Client: The target is the TnsA endonuclease N-terminal domain-containing protein from Rhodobacterales.

Target sequence: MKDNLIYRGPEPSHATRVPARRSKGSLRGSMVAMLPGFGRPRIIHFESALEYAFLCLMLVREDVHYIREQPPAISYVGTDGRPARHVFDFLVTRTDGERVAVAIKPMQRALKLNFASELEAVSAAVSKSFADRVLLVTDQHIDRVAASEAARKLAWSRPSLVEVTA

Starting nanobody, numbered sequentially along the chain: QWQLVESGGGLVQAGGSLRLSCTASGFTISTYAVGWYRQTAGNEREWVAFIGINGITTYADSVKGRFTISRDNAKNTVYLQMNSLKPEDTAVYYCAAFNLGDLRYSWGQGTPVTVSS

This is the structural model for those sequences.
Amino acid sequence: MKDNLIYRGPEPSHATRVPARRSKGSLRGSMVAMLPGFGRPRIIHFESALEYAFLCLMLVREDVHYIREQPPAISYVGTDGRPARHVFDFLVTRTDGERVAVAIKPMQRALKLNFASELEAVSAAVSKSFADRVLLVTDQHIDRVAASEAARKLAWSRPSLVEVTA
Amino acid sequence: QWQLVESGGGLVQAGGSLRLSCTASGFTISTYAVGWYRQTAGNEREWVAFIGINGITTYADSVKGRFTISRDNAKNTVYLQMNSLKPEDTAVYYCAAFNLGDLRYSWGQGTPVTVSS
């Protein structure tokens, strides 16, 4: 019931990498983040360096209210005509209430898998109760220098675990 | 003022060439990913070409080898060089810059291209 229990919240000391080395080669980890919709600092998981870069860029913004990693799956009919499920990497809620479902994939892999066409099929199945827009973000959309600067800013400005709200 | 303005469209014979321009004002194009899209009457917009913030280019299969996207940062402009044009390339061509601030594409007004046989 109480969402301020340790179960629900991150601690600054939890900002270590998740050891995913025993699985196949994707970088995985977590970070401590604070957003207006969180109520207190929260651990957010990421499954690639690209997801981490995206998170850092979102977390330094003043118009992001909430981020949900790995939101509920969307059932859709694939481009092959078969039932399928898709899990977006993030669901970003902006302070104006707009929700953006974000798929993150390297451009070369998106081209190899014809992912843009598959994502169009997914997008047609997304209801307004889930998200207002669907967005594909690739390594070609992300400024790595800006992401590194955002990561430094987040590390420098991290608040204490306990925050008194006005 | 934030704007993208396409230019360079027109009428051209099949086999001919055109160069489209997408000029940004109010922001620096080199810090954005930019794509070219095209649309025929009654259809959804079709992606044509893309140049990433990192400068890497990608193309739709229908235009590979014929179209080249490039960026001139000094002129704050992205180009689409269209060679070996075919009648099926007839469309209104739009450029869009990925606006990370709004988490969406910001679109130009479009420039029409007609390829006659």

Consultant: The structures and binding effects are all computed rather than measured, so they may be mistaken.

Client: What consequence does the binder mutation Arg104Tyr, in CDR3, have for binding?

Consultant: Binding is predicted to weaken. Arg104 forms a salt bridge with the target's Glu98 and rests against its Arg133, despite the nearby positive charges of target Arg94 and Arg133. The tyrosine cannot be placed reliably, so loss of the salt bridge is only a likely cause. The starting design remains the template, meaning the best design so far, on which each step builds.

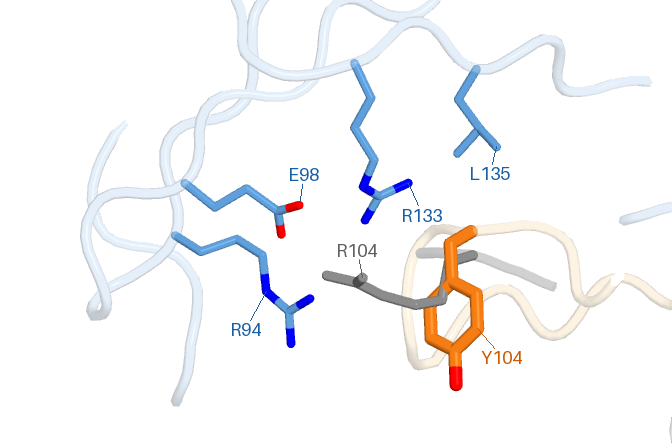
Arg104Tyr near target Arg94, Glu98, Arg133 and Leu135, with the old side chain in gray, the new one in orange and target residues in blue. Here and below, any dashes link polar atoms that lie close in one sampled model; the description keeps to bonds found in a majority of the models.

Client: What is the expected outcome of Thr58Phe, in CDR2, relative to the template?

Consultant: Binding is likely much improved. Threonine only grazes the target's Met107, Leu111 and Gln140, whereas phenylalanine lies against all three and Gln108 too. The large ring probably covers a partly nonpolar helical surface that threonine can hardly reach. Phe58 joins the template.

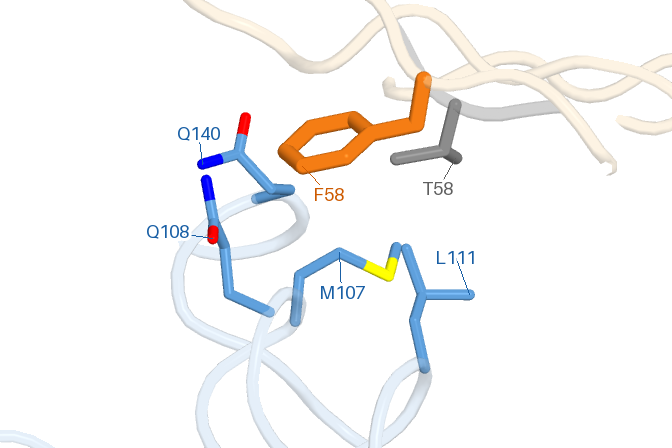
Thr58Phe with target Met107, Gln108, Leu111 and Gln140.

Client: Does Phe58Glu make this a better binder?

Consultant: No, it is predicted to be a worse one. Of the four target residues that the ring touches, glutamate keeps only Leu111. A charged carboxylate seems a poor substitute for a broad hydrophobic face here, and Phe58 stays.

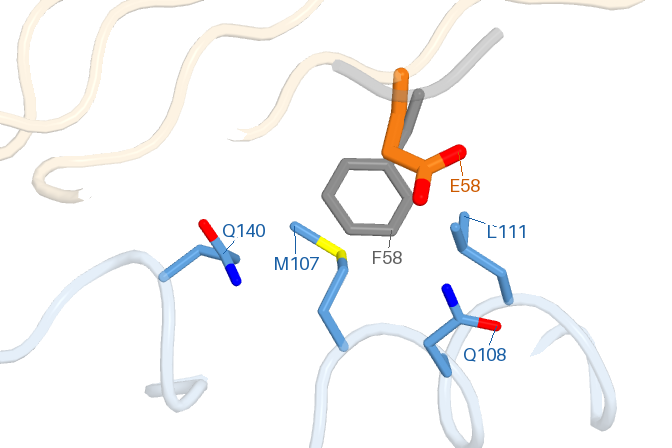
Phe58Glu with target Met107, Gln108, Leu111 and Gln140.

Client: Before I put Phe58Val on the order sheet, does it hurt binding?

Consultant: Yes, predicted binding suffers badly. Valine still meets target Met107 and Leu111 but loses Gln108 and Gln140. Elsewhere, binder Phe98 gains contact with target Val137, and binder Tyr105 with target Leu135 and His141, without making up the difference. Being hydrophobic is apparently not enough without reach, so the template is unchanged.

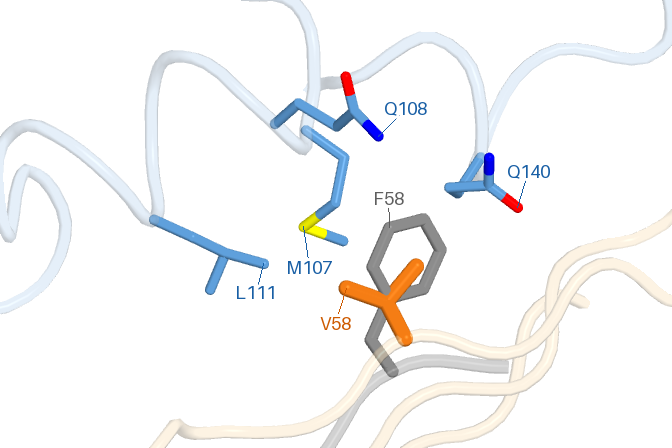
Phe58Val with target Met107, Gln108, Leu111 and Gln140.

Client: What does Leu103Gln, in CDR3, do to binding?

Consultant: Modelled binding becomes weaker. Like leucine, glutamine sits against the target's Met58 and Leu135 and makes a backbone hydrogen bond to its Arg133. It even adds a hydrogen bond to target Arg94, whose charge is no longer close to binder Arg104. However, binder Leu100 loses its backbone bond to target Arg61, and binder Asp102 comes near the like charge of target Asp63. Those shifts, or the cost of putting an amide among nonpolar neighbors, may outweigh the gains. Leu103 stays.

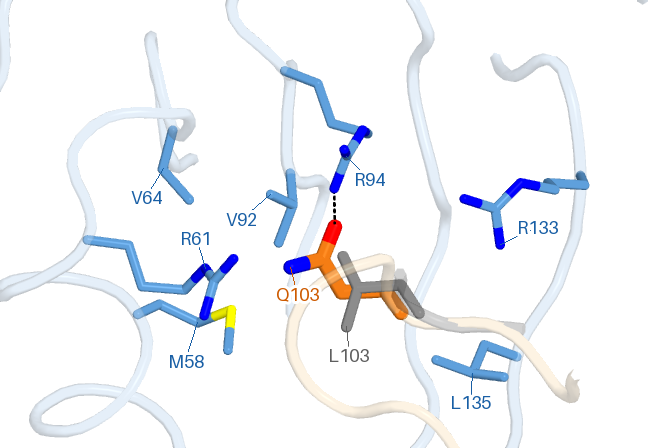
Leu103Gln with target Met58, Arg61, Val64, Val92, Arg94, Arg133 and Leu135.

Client: How should Ile56Asn, in CDR2, compare with the template?

Consultant: Binding is likely improved. Isoleucine only brushes the target's Gln140, while asparagine forms a hydrogen bond with it. A small amide plausibly suits this polar partner better than a hydrocarbon does. Asn56 is carried forward alongside Phe58.

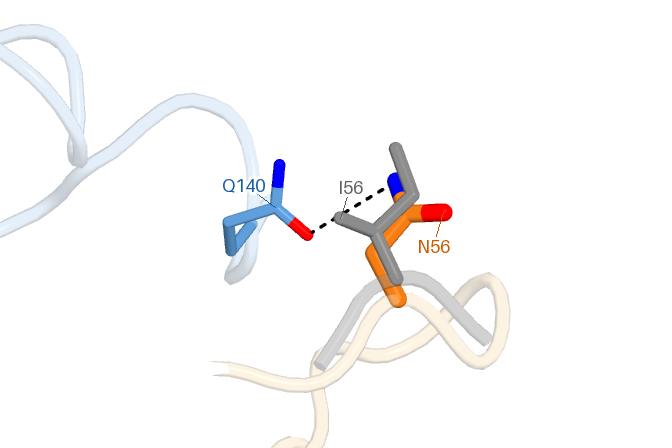
Ile56Asn with target Gln140.

Client: Does Gly101Tyr, in CDR3, give a better binder?

Consultant: No, it is predicted to be about the same. Both residues make a backbone hydrogen bond to the target's Arg61, and the ring adds no steady contact. The position appears to have room for bulk without rewarding it. The template keeps Gly101.

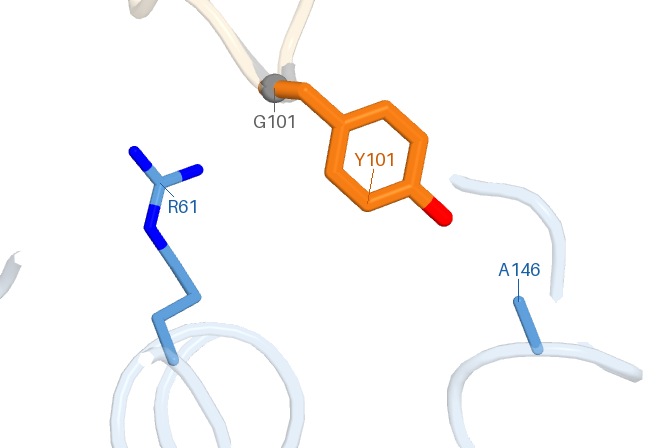
Gly101Tyr with target Arg61 and Ala146.

Client: Before I order Ala33Val, in CDR1, would it cost any binding?

Consultant: Yes, the expected loss is large. Both side chains touch the target's His141. With valine, binder Leu100 loses contact with target Met58, while binder Leu103 picks up target Arg61. The branched side chain may be too big for a snug site and so disturb CDR3, though the contacts do not establish that. Ala33 stays.

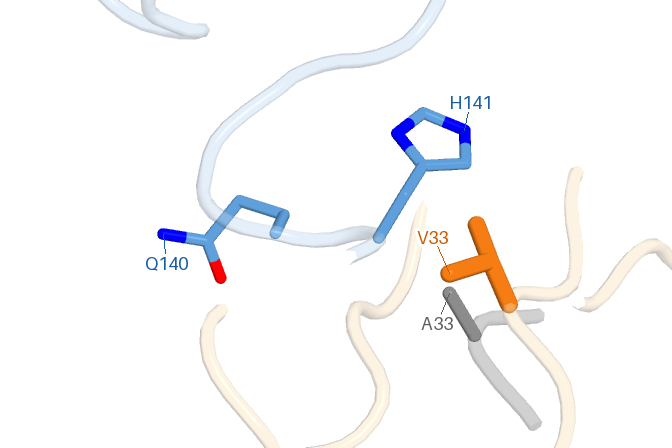
Ala33Val with target Gln140 and His141.

Client: What effect does Gly52Leu, in CDR2, have on binding?

Consultant: Predicted binding becomes much weaker. Glycine lies just within reach of the target's Gln140, and leucine has no dependable modelled position, so its contacts cannot explain the result. One possibility is that this close approach leaves little space for a side chain. Gly52 stays.

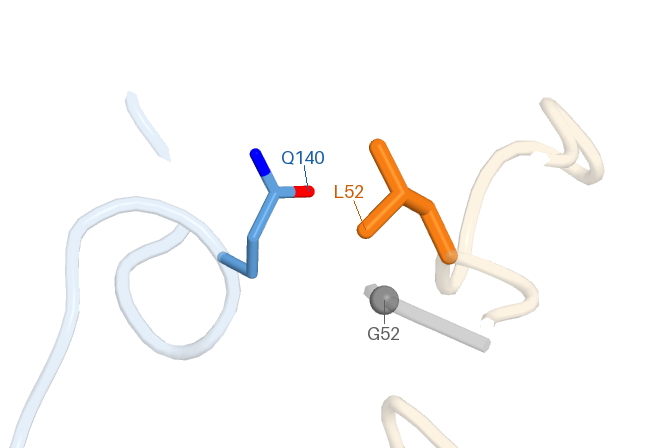
Gly52Leu with target Gln140.

Client: What do you expect from Phe58Thr, now that the template has Asn56?

Consultant: Binding is likely to be severely impaired. Threonine touches target Met107 and Leu111 but gives up the ring's contact with Gln140. Binder Asn56 also loses its hydrogen bond to that glutamine, and binder Leu100 comes away from target Met58. This suggests that the ring also supports other contacts, and the template retains it.

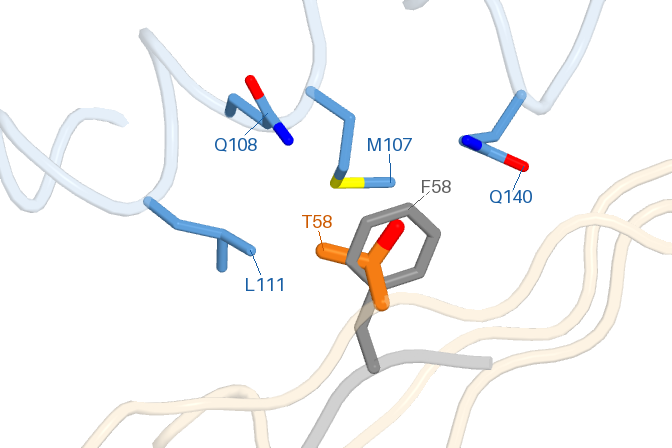
Phe58Thr with target Met107, Gln108, Leu111 and Gln140.

Client: Is the binder any better with Gly52Ser?

Consultant: No, the prediction is that it binds worse. Serine presses against target Gln140, which glycine only skims, and hydrogen bonds to it. But the bond between the backbones of binder Ile53 and that same glutamine disappears. Even a small side chain seems to disrupt this pairing, which fits the larger penalty for leucine. Gly52 is kept.

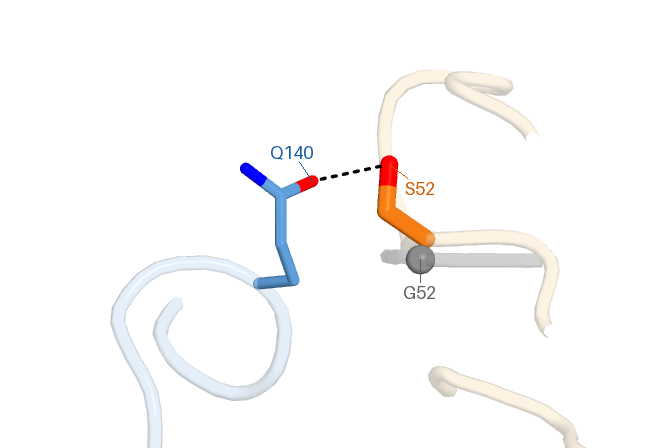
Gly52Ser with target Gln140.

Client: If Asn54Met, in CDR2, goes on the order sheet, does binding suffer?

Consultant: No, it is predicted to be essentially neutral. Asparagine has only a glancing contact with the target's Ile142, and methionine makes no lasting contact at all. There seems little to gain or lose, so Asn54 remains.

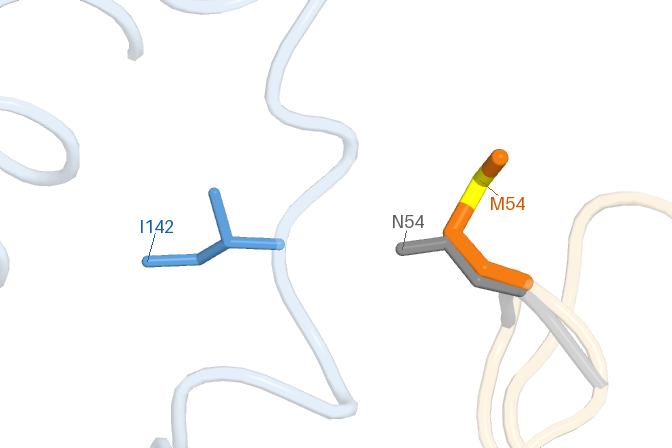
Asn54Met with target Ile142.

Client: What consequence does Arg104Met have?

Consultant: Binding is computed to be weaker. Methionine removes the like-charge pairing with target Arg94 and Arg133, but it forfeits the salt bridge to Glu98 and only lightly touches the target's Arg133 and Leu135. Since tyrosine also does worse, the salt bridge probably outweighs the repulsion. Arg104 stays.

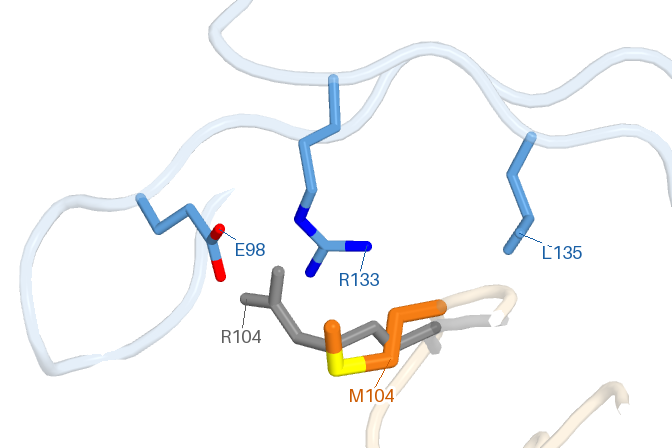
Arg104Met with target Glu98, Arg133 and Leu135.

Client: Give me the expected outcome of Phe58Ala against the template.

Consultant: Binding is likely far weaker. The template's ring rests on target Met107, Leu111 and Gln140, while alanine's placement is too uncertain to describe. A methyl group presumably cannot span that surface, in line with valine and threonine. Phe58 stays.

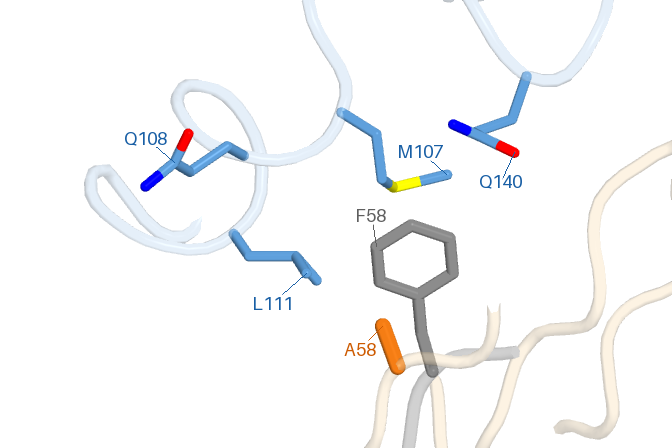
Phe58Ala with target Met107, Gln108, Leu111 and Gln140.

Client: Does Asp102Gln, in CDR3, make a better binder?

Consultant: Yes, it is predicted to. In the template, aspartate makes a backbone hydrogen bond to target Arg94, whereas glutamine makes one to Arg133. Binder Arg104 is no longer close to the like charge of target Arg94, although binder Leu100 loses its backbone bond to target Arg61. The loop may settle more comfortably, but these exchanges do not clearly explain the gain. Gln102 enters the template.

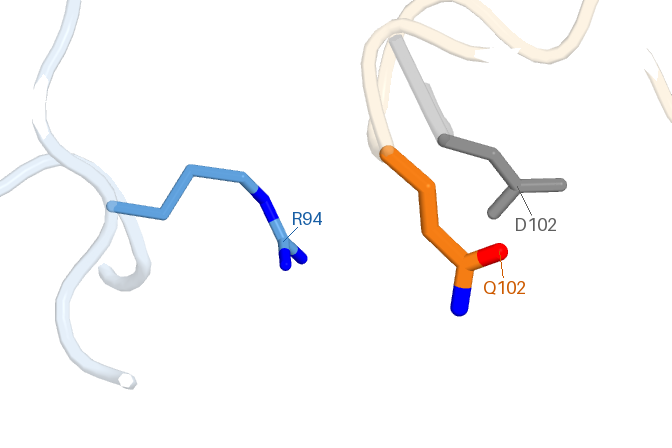
Asp102Gln with target Arg94.

Client: Which design ranks best overall?

Consultant: The one combining Ile56Asn, Thr58Phe and Asp102Gln. It is predicted to bind far better than the start, with a confidently modelled interface.

Its sequence is: QWQLVESGGGLVQAGGSLRLSCTASGFTISTYAVGWYRQTAGNEREWVAFIGINGNTFYADSVKGRFTISRDNAKNTVYLQMNSLKPEDTAVYYCAAFNLGQLRYSWGQGTPVTVSS

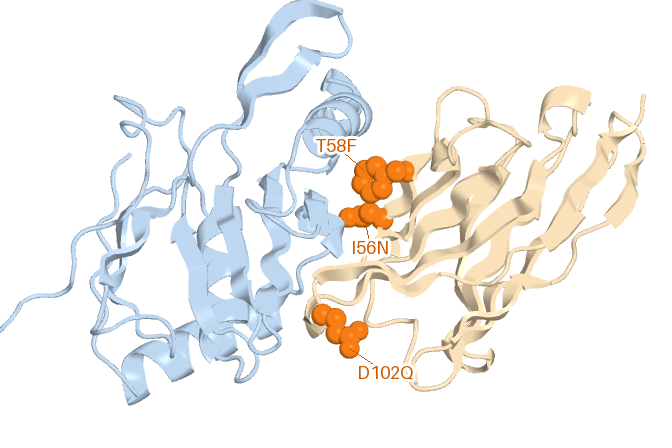
The final complex, with the target in pale blue, the binder in pale orange and the side chains of binder Asn56, Phe58 and Gln102 as orange spheres.

Client: So what does this target want from a binder?

Consultant: The predictions favor a large aromatic side chain at binder position 58, covering target Met107, Gln108, Leu111 and Gln140. That last residue also takes a hydrogen bond from a small amide at binder position 56 and pairs with the backbone of binder Ile53. Close by, the binder does best with very small residues: glycine at 52, and alanine at 33 against target His141.

In CDR3, they favor leucine at 103 among the target's nonpolar Phe54, Met58, Val92, Val100 and Leu135, arginine at 104 for target Glu98, and glutamine over aspartate at 102. Binder Trp47, Phe50, Phe98, Leu100 and Tyr105 add hydrophobic contact, though no mutation tests them.

The substitutions at binder positions 54 and 101 make little predicted difference. What to avoid is a short or acidic side chain at 58, extra bulk at 33 or 52, a polar residue at 103 and loss of the positive charge at 104. A new hydrogen bond is not enough reason to keep a mutation, especially when an existing backbone bond is lost with it.